Biochemist: The target is oligoribonuclease: MSADLPNLIWVDCEMTGLDIQSDALVEIAVLVTDAQLNVLGEGIDLVIKCDPAKLNNMQQVVIDMHTNSGLINEIPNGTTLEKADQAIINYLKKYAPAEGKSPLAGNSVYVDRAFIARDLPLLNKYLHYRTIDVSTIKELARRWHPKTYFAAPAKDGNHRALGDIRDSIAELDYYRSAIFIP

The starting nanobody, numbered sequentially like the target, is: QVQLQESGGGLVQAGGSLRLSCTVSGRTSSGGYLGWFRQAAGKGREFVAAMSVSGDKTYHTDSVKGRFTISKDSAKNTMYLQMNSLKPEDTAVYYCAHIYDLLRAMIFGLDNNWGQGTQVTVSS

Predicted complex (target, then binder):
């Protein structure tokens, strides 16, 4: 009975920018947790190559971000969208085997969902339509539990995609313990 | 998290200068940013400038490049926006913010800690 809920599929994406019409997905990380936020497996992190013209047209803040993380140097040797999509599905069959049942989880994850829907059709079909967006919980905490919101641990914010996922999981776990009734 | 309080707004003639201050209290993220947004009447909040918490990187929106300078005084826990060559188009409420994801903040205005805002009015 307590194990009825599907596992959660946590995602973080890196892009050349946030314009769905013109920008490319260049990294995706996926990590699975159970309903109690226990991490299952080690996750998967895939760098995806893109048209060099899109790298040359990035805004300076994006160039700096990907240079500081080291991602900019990995993109030319990245995999393809099609191979990344299949590798993610193979990983998910091990840790989230209930196809179509697992919510997408993350921080501001509607942005990631848009790129997934465009670029990763296998992953998009594998996801449940519901999302668990930590930024929504954070916004409600700011409005209704401001002392809890302001007491939240600082994030270091300099991780690559898997590190950012682990930060998001920790952030949700903080709010679960601080404002959800047991 | 951080608490932010803006000051230094006011009325100024076109071509004039103004310096906004943002007093920062609480812990900032080491990998985060401090920045300024503005909101003109009837418009959404738009990005103006940001600096890394470490202070080694700064970013400005194109319309203020060369006119506005972001800086900080760590001893006073205060961030500044020096605004020179002001234009009537710069009239807005200015907010300081603690920013975790600069790219999303610059484009979508997402999920920052905000101050209360300070009005800047530039008369022609």
């Amino acid at each position: 009975m307590s194990a009825d809920l599907p596992n959660l599929i946590w995602v973080d994406c890196e892009m050349t920018g946030l314009d769905i019409q013109s920008d490319a997905l260049v990294e995706i990380a996926v990590l699975v947790t159970d309903a109690q936020l226990n991490v299952l497996g080690e996750g998967i992190d895939l760098v995806i190559k893109c048209d060099p013209a899109k790298l040359n047209n990035m805004q300076q803040v994006v160039i700096d971000m990907h240079t500081n993380s080291g991602l900019i140097n990995e993109i030319p040797n990245g995999t393809t969208l099609e191979k990344a999509d299949q590798a993610i599905i193979n990983y998910l069959k091990k840790y989230a085997p209930a196809e179509g049942k697992s919510p997408l989880a993350g921080n501001s994850v509607y942005v990631d969902r848009a790129f997934i829907a465009r670029d990763l059709p296998l992953l998009n079909k594998y996801l449940h339509y519901r999302t668990i967006d930590v930024s929504t919980i954070k916004e409600l905490a700011r409005r209704w539990h401001p002392k809890t919101y302001f007491a939240a641990p600082a994030k270091d914010g300099n991780h690559r995609a898997l590190g950012d996922i682990r930060d998001s999981i920790a952030e949700l776990d903080y709010y679960r313990s601080a404002i959800f009734i047991p | 998290q951080v608490q932010l309080q803006e000051s230094g707004g006011g009325l100024v003639q076109a071509g004039g200068s103004l310096r906004l201050s943002c007093t920062v209290s609480g812990r900032t993220s080491s990998g985060g940013y401090l920045g300024w947004f503005r909101q003109a009447a009837g418009k959404g909040r738009e990005f103006v400038a940001a600096m890394s918490v470490s202070g080694d990187k700064t970013y400005h929106t194109d319309s203020v490049k060369g006119r506005f300078t972001i800086s900080k005084d760590s001893a006073k826990n205060t961030m500044y926006l020096q605004m020179n060559s002001l234009k009537p188009e710069d009239t807005a409420v200015y907010y300081c913010a603690h920013i975790y994801d600069l790219l999303r903040a610059m484009i979508f205005g997402l999920d920052n800690n905000w101050g209360q805002g300070t009005q800047v009015t530039v008369s022609s």

Structural biologist: All structures and binding effects here are model predictions, and experiments might show otherwise.

Biochemist: What do R104V and M106Y do in the nanobody's CDR3?

Structural biologist: They are predicted to be very damaging. In the starting design, our reference, Arg104 lies against target Leu18 and forms a salt bridge with Asp112, while Met106 touches target Val61. Valine cannot make that bridge, but the mutant has no reliable pose to inspect.

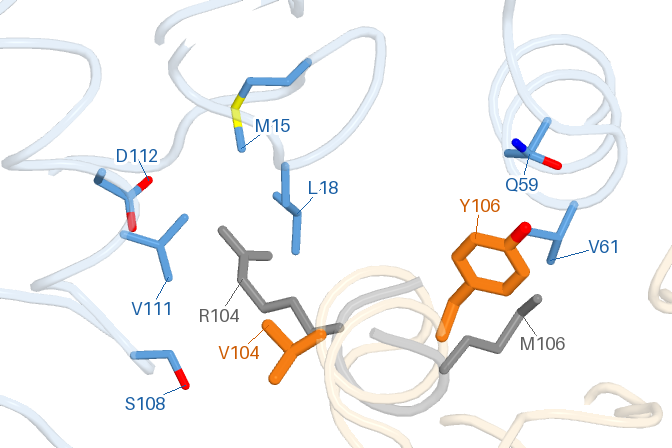
R104V and M106Y near target Leu18, Val61 and Asp112, with old side chains gray, new ones orange and target residues blue. In every panel, a dashed line is a polar contact in that particular model; the text follows the consensus of the predictions, so the two can differ.

Biochemist: And S29V in CDR1, with R104I?

Structural biologist: That is expected to reduce affinity sharply. The placement is uncertain, but neither greasy replacement can reproduce the polar contacts: Ser29's hydrogen bond to the target's Lys155 backbone, or Arg104's salt bridge.

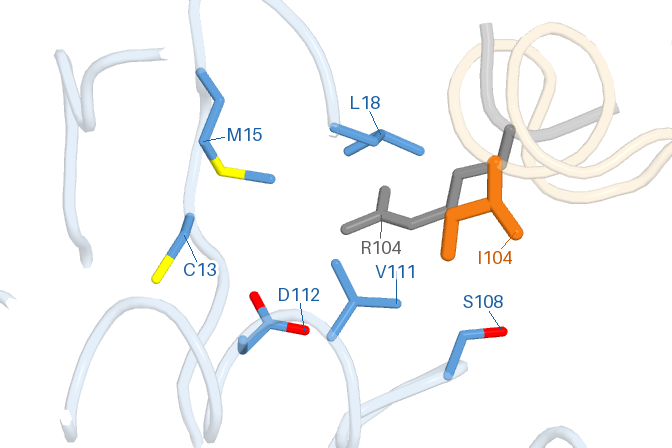
R104I near target Leu18 and Asp112.

Biochemist: What about R104K with F108Y, both in CDR3?

Structural biologist: The pair is predicted to be tolerated, without gain, so the reference stands. Lys104 preserves the contacts with target Leu18 and Asp112, suggesting that a long, positive side chain suffices. Tyr108 touches target Leu18, as phenylalanine does, and adds Val111.

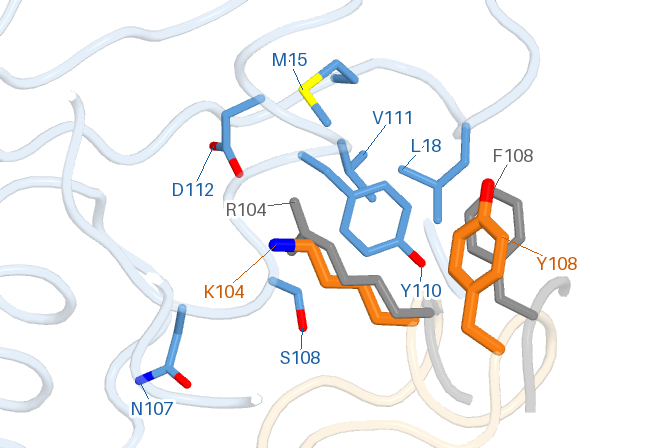
R104K and F108Y near target Leu18, Val111 and Asp112.

Biochemist: R104Y with M106G?

Structural biologist: This mutant is predicted to bind more weakly. No convincing pose emerges. Losing the charge facing target Asp112 or the side chain against Val61 could be responsible.

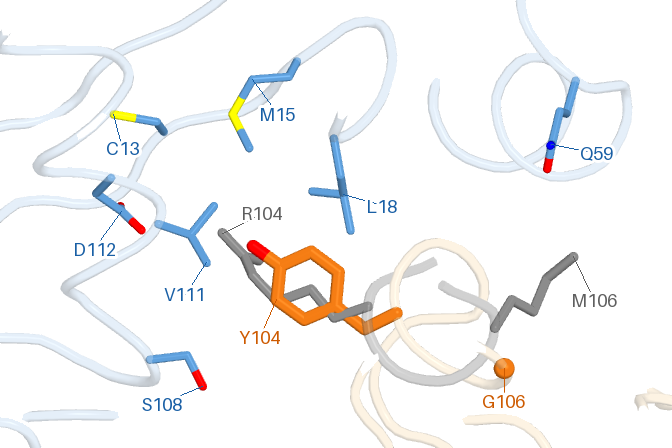
R104Y and M106G near target Leu18 and Asp112.

Biochemist: How about S30Y in CDR1 and Y59W in CDR2?

Structural biologist: Together they are predicted to be harmful. Ser30 only grazes target Asp156, while Tyr59 rests on target Val61 and Asp64, hydrogen-bonding to the latter. Both replacements add bulk, but without a dependable pose, crowding is only a guess.

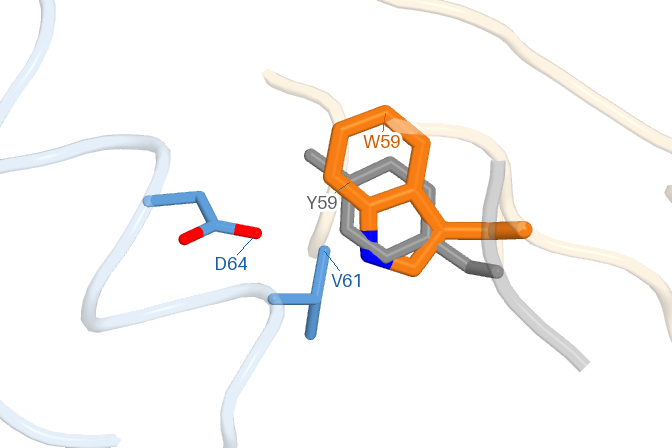
Y59W near target Val61 and Asp64.

Biochemist: And K57S in CDR2, with M106D?

Structural biologist: They are expected to reduce affinity. Serine gives up Lys57's salt bridge with target Asp64, and aspartate puts charge where Met106 meets the target's hydrophobic Val61. Either might hurt, and the pose is unresolved.

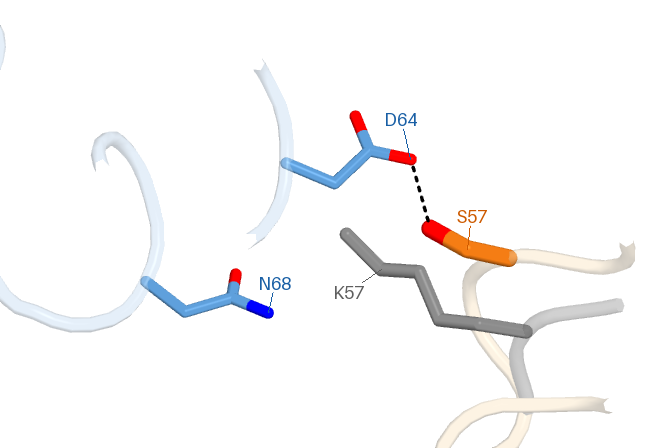
K57S near target Asp64 and Asn68.

Biochemist: What does G31N do in CDR1?

Structural biologist: It is predicted to be advantageous and becomes the reference. Gly31 brushes target Asp156 and Gly157, and Asn31 brushes Gly157 and His159. Such faint contacts don't explain the gain.

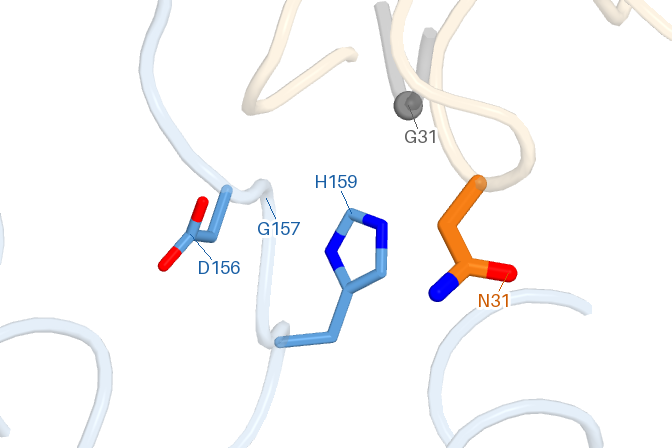
G31N near target Asp156, Gly157 and His159.

Biochemist: Y59N with F108D?

Structural biologist: The mutant is predicted to bind more tightly, so both are kept. Tyr59's contacts with target Val61 and Asp64 vanish, as do Phe108's with Leu18 and Val111, and neither replacement holds a steady contact.

The nanobody shifts, however. Ser29 and Asn31 hydrogen-bond to the target backbone at Gly157 and Asn158, respectively, and Leu110 meets target Lys138, while Ile107 and Trp114 lose contacts with target Leu18 and Arg142. The new seating may explain the gain.

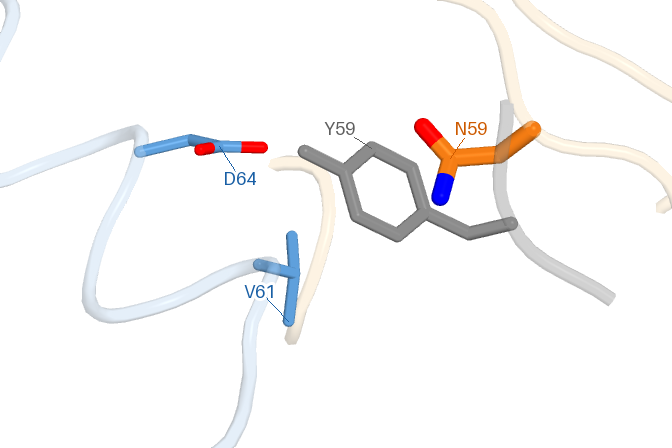
Y59N near target Val61 and Asp64.

Biochemist: What about R27Y in CDR1, with R104G?

Structural biologist: They are predicted to be highly damaging, and the mutant cannot be placed with confidence. In the reference, Arg27 skims target Ala154, and Arg104 now just leans on Leu18. Glycine removes that packing and may loosen CDR3, though either mutation could be at fault.

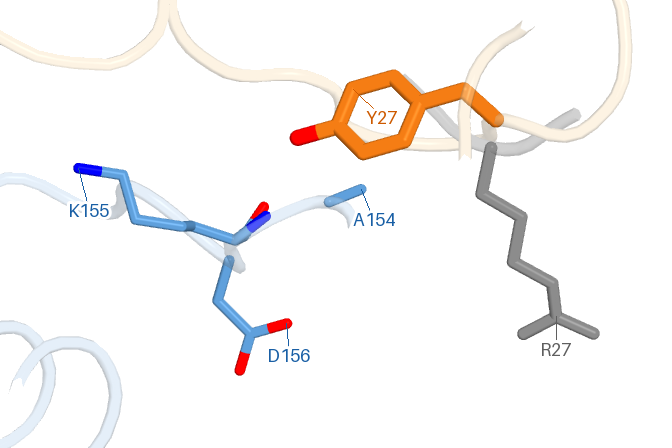
R27Y, overlaid on the earlier design's pose, near target Ala154, Lys155 and Asp156.

Biochemist: And K57F?

Structural biologist: It is expected to enhance affinity and is carried forward. Phenylalanine forfeits the salt bridge but still lies against target Asp64, and extends to Thr67 and Asn68. Broad coverage of this helix apparently outweighs the charge pair. Ser29 also settles against target Gly157.

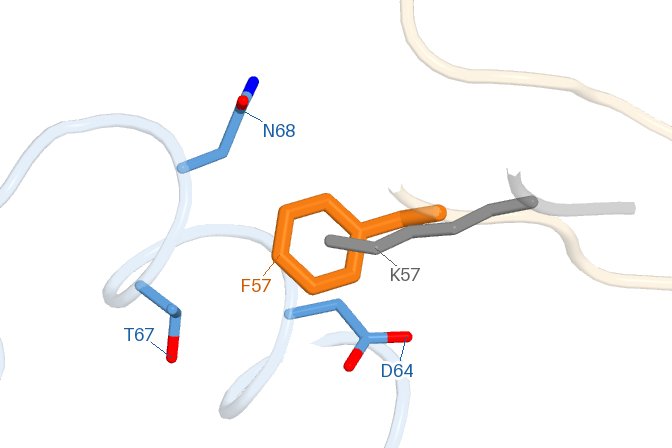
K57F near target Asp64, Thr67 and Asn68.

Biochemist: S29T with D111V in CDR3?

Structural biologist: That mutant is predicted to bind far more weakly. Thr29 touches target Gly157 and Asn158 but lacks serine's hydrogen bond. Val111 trades the salt bridge with target Lys138 for a backbone hydrogen bond, and neighboring Leu110 loses its packing on Lys138 and Glu139. Either site could account for the drop.

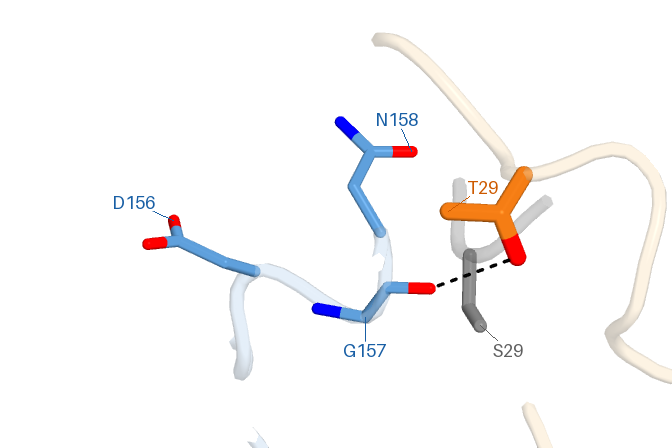
S29T near target Gly157 and Asn158.

Biochemist: How about S29D with L103I in CDR3?

Structural biologist: They are predicted to be very harmful. Ile103 retains leucine's contacts with target Leu18 and Val62 and adds Met65. Asp29 stays against target Gly157 but loses the hydrogen bond, and Ser30 loses its backbone bond to target Asn158. I suspect that weakened grip on the loop, though neither mutation is isolated.

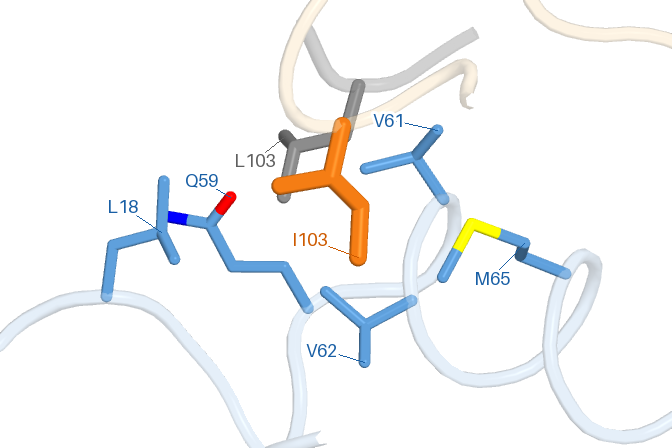
L103I near target Leu18, Val62 and Met65.

Biochemist: And S30K with D101N in CDR3?

Structural biologist: These are predicted to be helpful, and both join the reference. Lys30 keeps serine's backbone bond to target Asn158, exchanging the side-chain hydrogen bond for packing. Asn101, like aspartate, only grazes target Met65. Shedding charge beside that hydrophobic residue may help, but the credit cannot be divided.

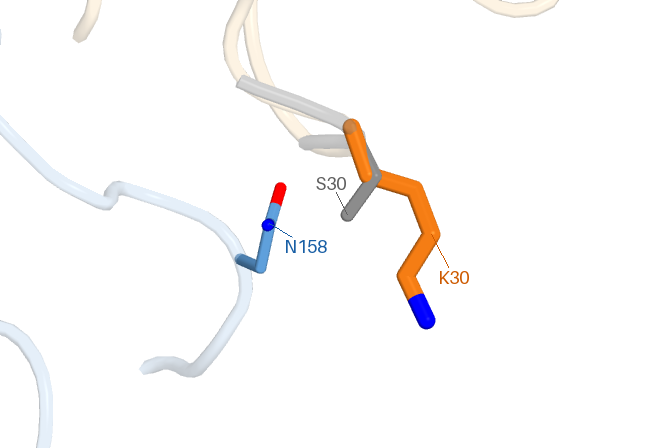
S30K near target Asn158.

Biochemist: What does Y33E do in CDR1?

Structural biologist: It is expected to reduce affinity greatly. Tyr33 lightly touches target Asp64, Met65 and Asn68, whereas glutamate makes no lasting contact, perhaps repelled by Asp64. Ser54 and Leu103 also lose their hold on target Asn68 and Met65, respectively, so the ring may support its neighbors.

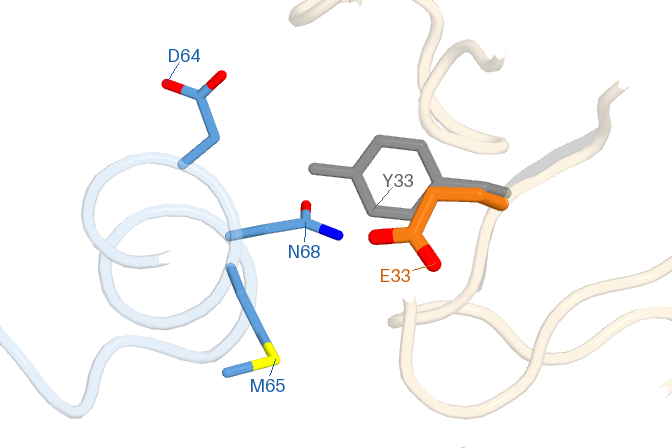
Y33E near target Asp64, Met65 and Asn68.

Biochemist: And D111T?

Structural biologist: This is predicted to be severely damaging. The salt bridge with target Lys138 gives way to a backbone hydrogen bond with Tyr149, and Leu110 comes off target Ser135 and Lys138. New contacts elsewhere don't compensate. As valine also suggests, the charge pair probably anchors this stretch of CDR3.

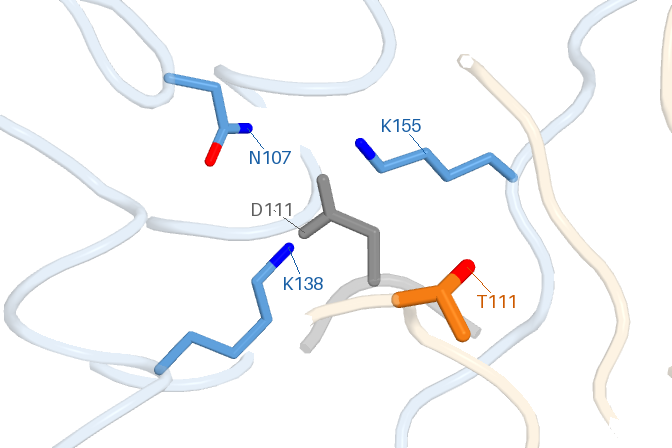
D111T near target Asn107, Lys138 and Lys155.

Biochemist: What about G55S in CDR2 and N113F in CDR3?

Structural biologist: The mutant is predicted to bind more tightly and becomes the reference. Ser55 hydrogen-bonds to target Asp64, where glycine has no stable contact, and Phe113 rests on target Ala154, which asparagine only brushes. Both plausibly help, one supplying a donor and the other nonpolar surface. Gln1 also engages Ala154 and Tyr33 bonds to Asp64, although Lys30, Asn31 and Phe57 each lose a contact.

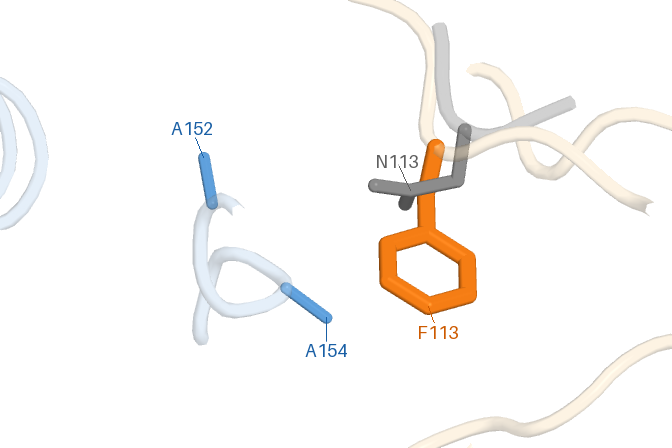
N113F near target Ala152 and Ala154.

Biochemist: Y33M with D111M?

Structural biologist: They are predicted to be very harmful, with no trustworthy pose. Tyr33 now packs against target Asp64 and Met65 and hydrogen-bonds to Asp64, Asn68 and the Met65 backbone. Methionine can replace neither that network nor Asp111's salt bridge, so both losses probably count.

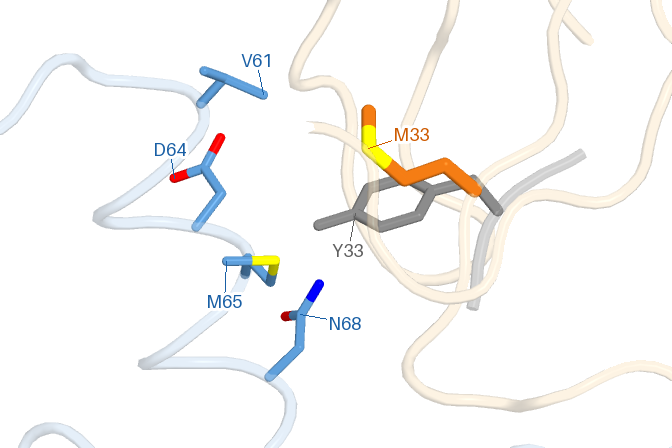
Y33M near target Asp64, Met65 and Asn68.

Biochemist: And Y33N with N101Q?

Structural biologist: They are expected to reduce affinity. Asn33 holds no steady contact, presumably being too short. Gln101 merely skims target Met65, where Asn101 now packs, and Leu103 loses target Val62. The reference stays.

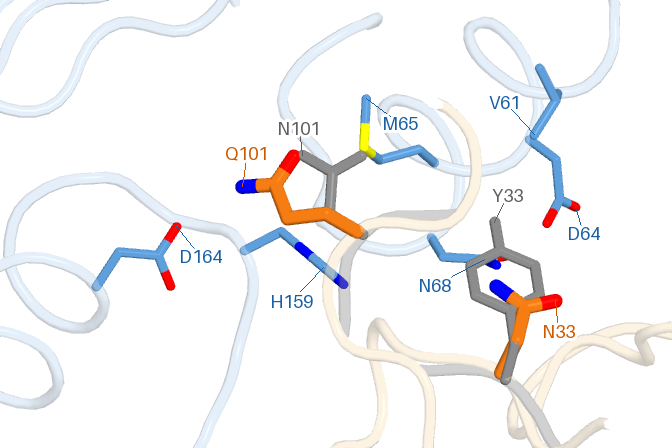
Y33N and N101Q near target Asp64, Met65 and Asn68.

Biochemist: Which design is best overall?

Structural biologist: The one combining S30K, G31N, G55S, K57F, Y59N, D101N, F108D and N113F. It has a confident modelled interface and is predicted to bind far more tightly than the start: QVQLQESGGGLVQAGGSLRLSCTVSGRTSKNGYLGWFRQAAGKGREFVAAMSVSSDFTNHTDSVKGRFTISKDSAKNTMYLQMNSLKPEDTAVYYCAHIYNLLRAMIDGLDNFWGQGTQVTVSS

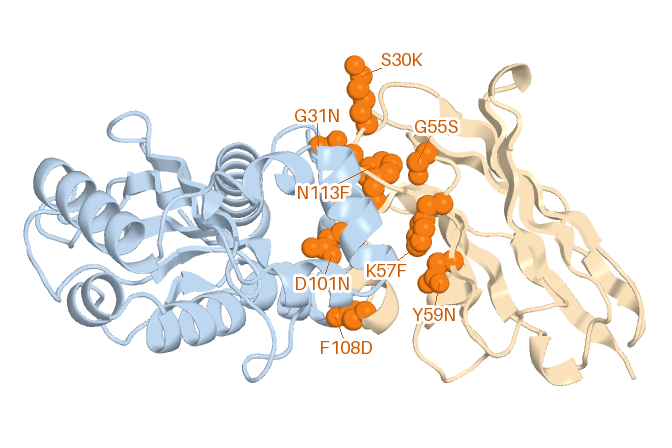
The final complex, with the target pale blue, the nanobody pale orange and side chains that differ from the start as orange spheres.

Biochemist: So what does this target want from a binder?

Structural biologist: Along the target's helix around Asp64, the predictions favor aromatics at nanobody positions 33 and 57: tyrosine for packing and hydrogen bonds, phenylalanine for coverage. Ser55 adds a small donor, and Leu102 and Leu103 cover the target's hydrophobic Val61, Val62 and Leu18.

They also favor Asp111 opposite target Lys138, with Leu110 packed alongside and framework Trp114 against target Tyr149 and Phe150. The target loop from Ala154 to Asn158 appears to suit Phe113's ring and Ser29's small hydroxyl side chain.

Avoid removing the ring at 33 or the charge at 111, each costly in a single mutant. Keeping serine at 29 and arginine or lysine at 104 also looks safer, though that evidence comes only from paired mutations.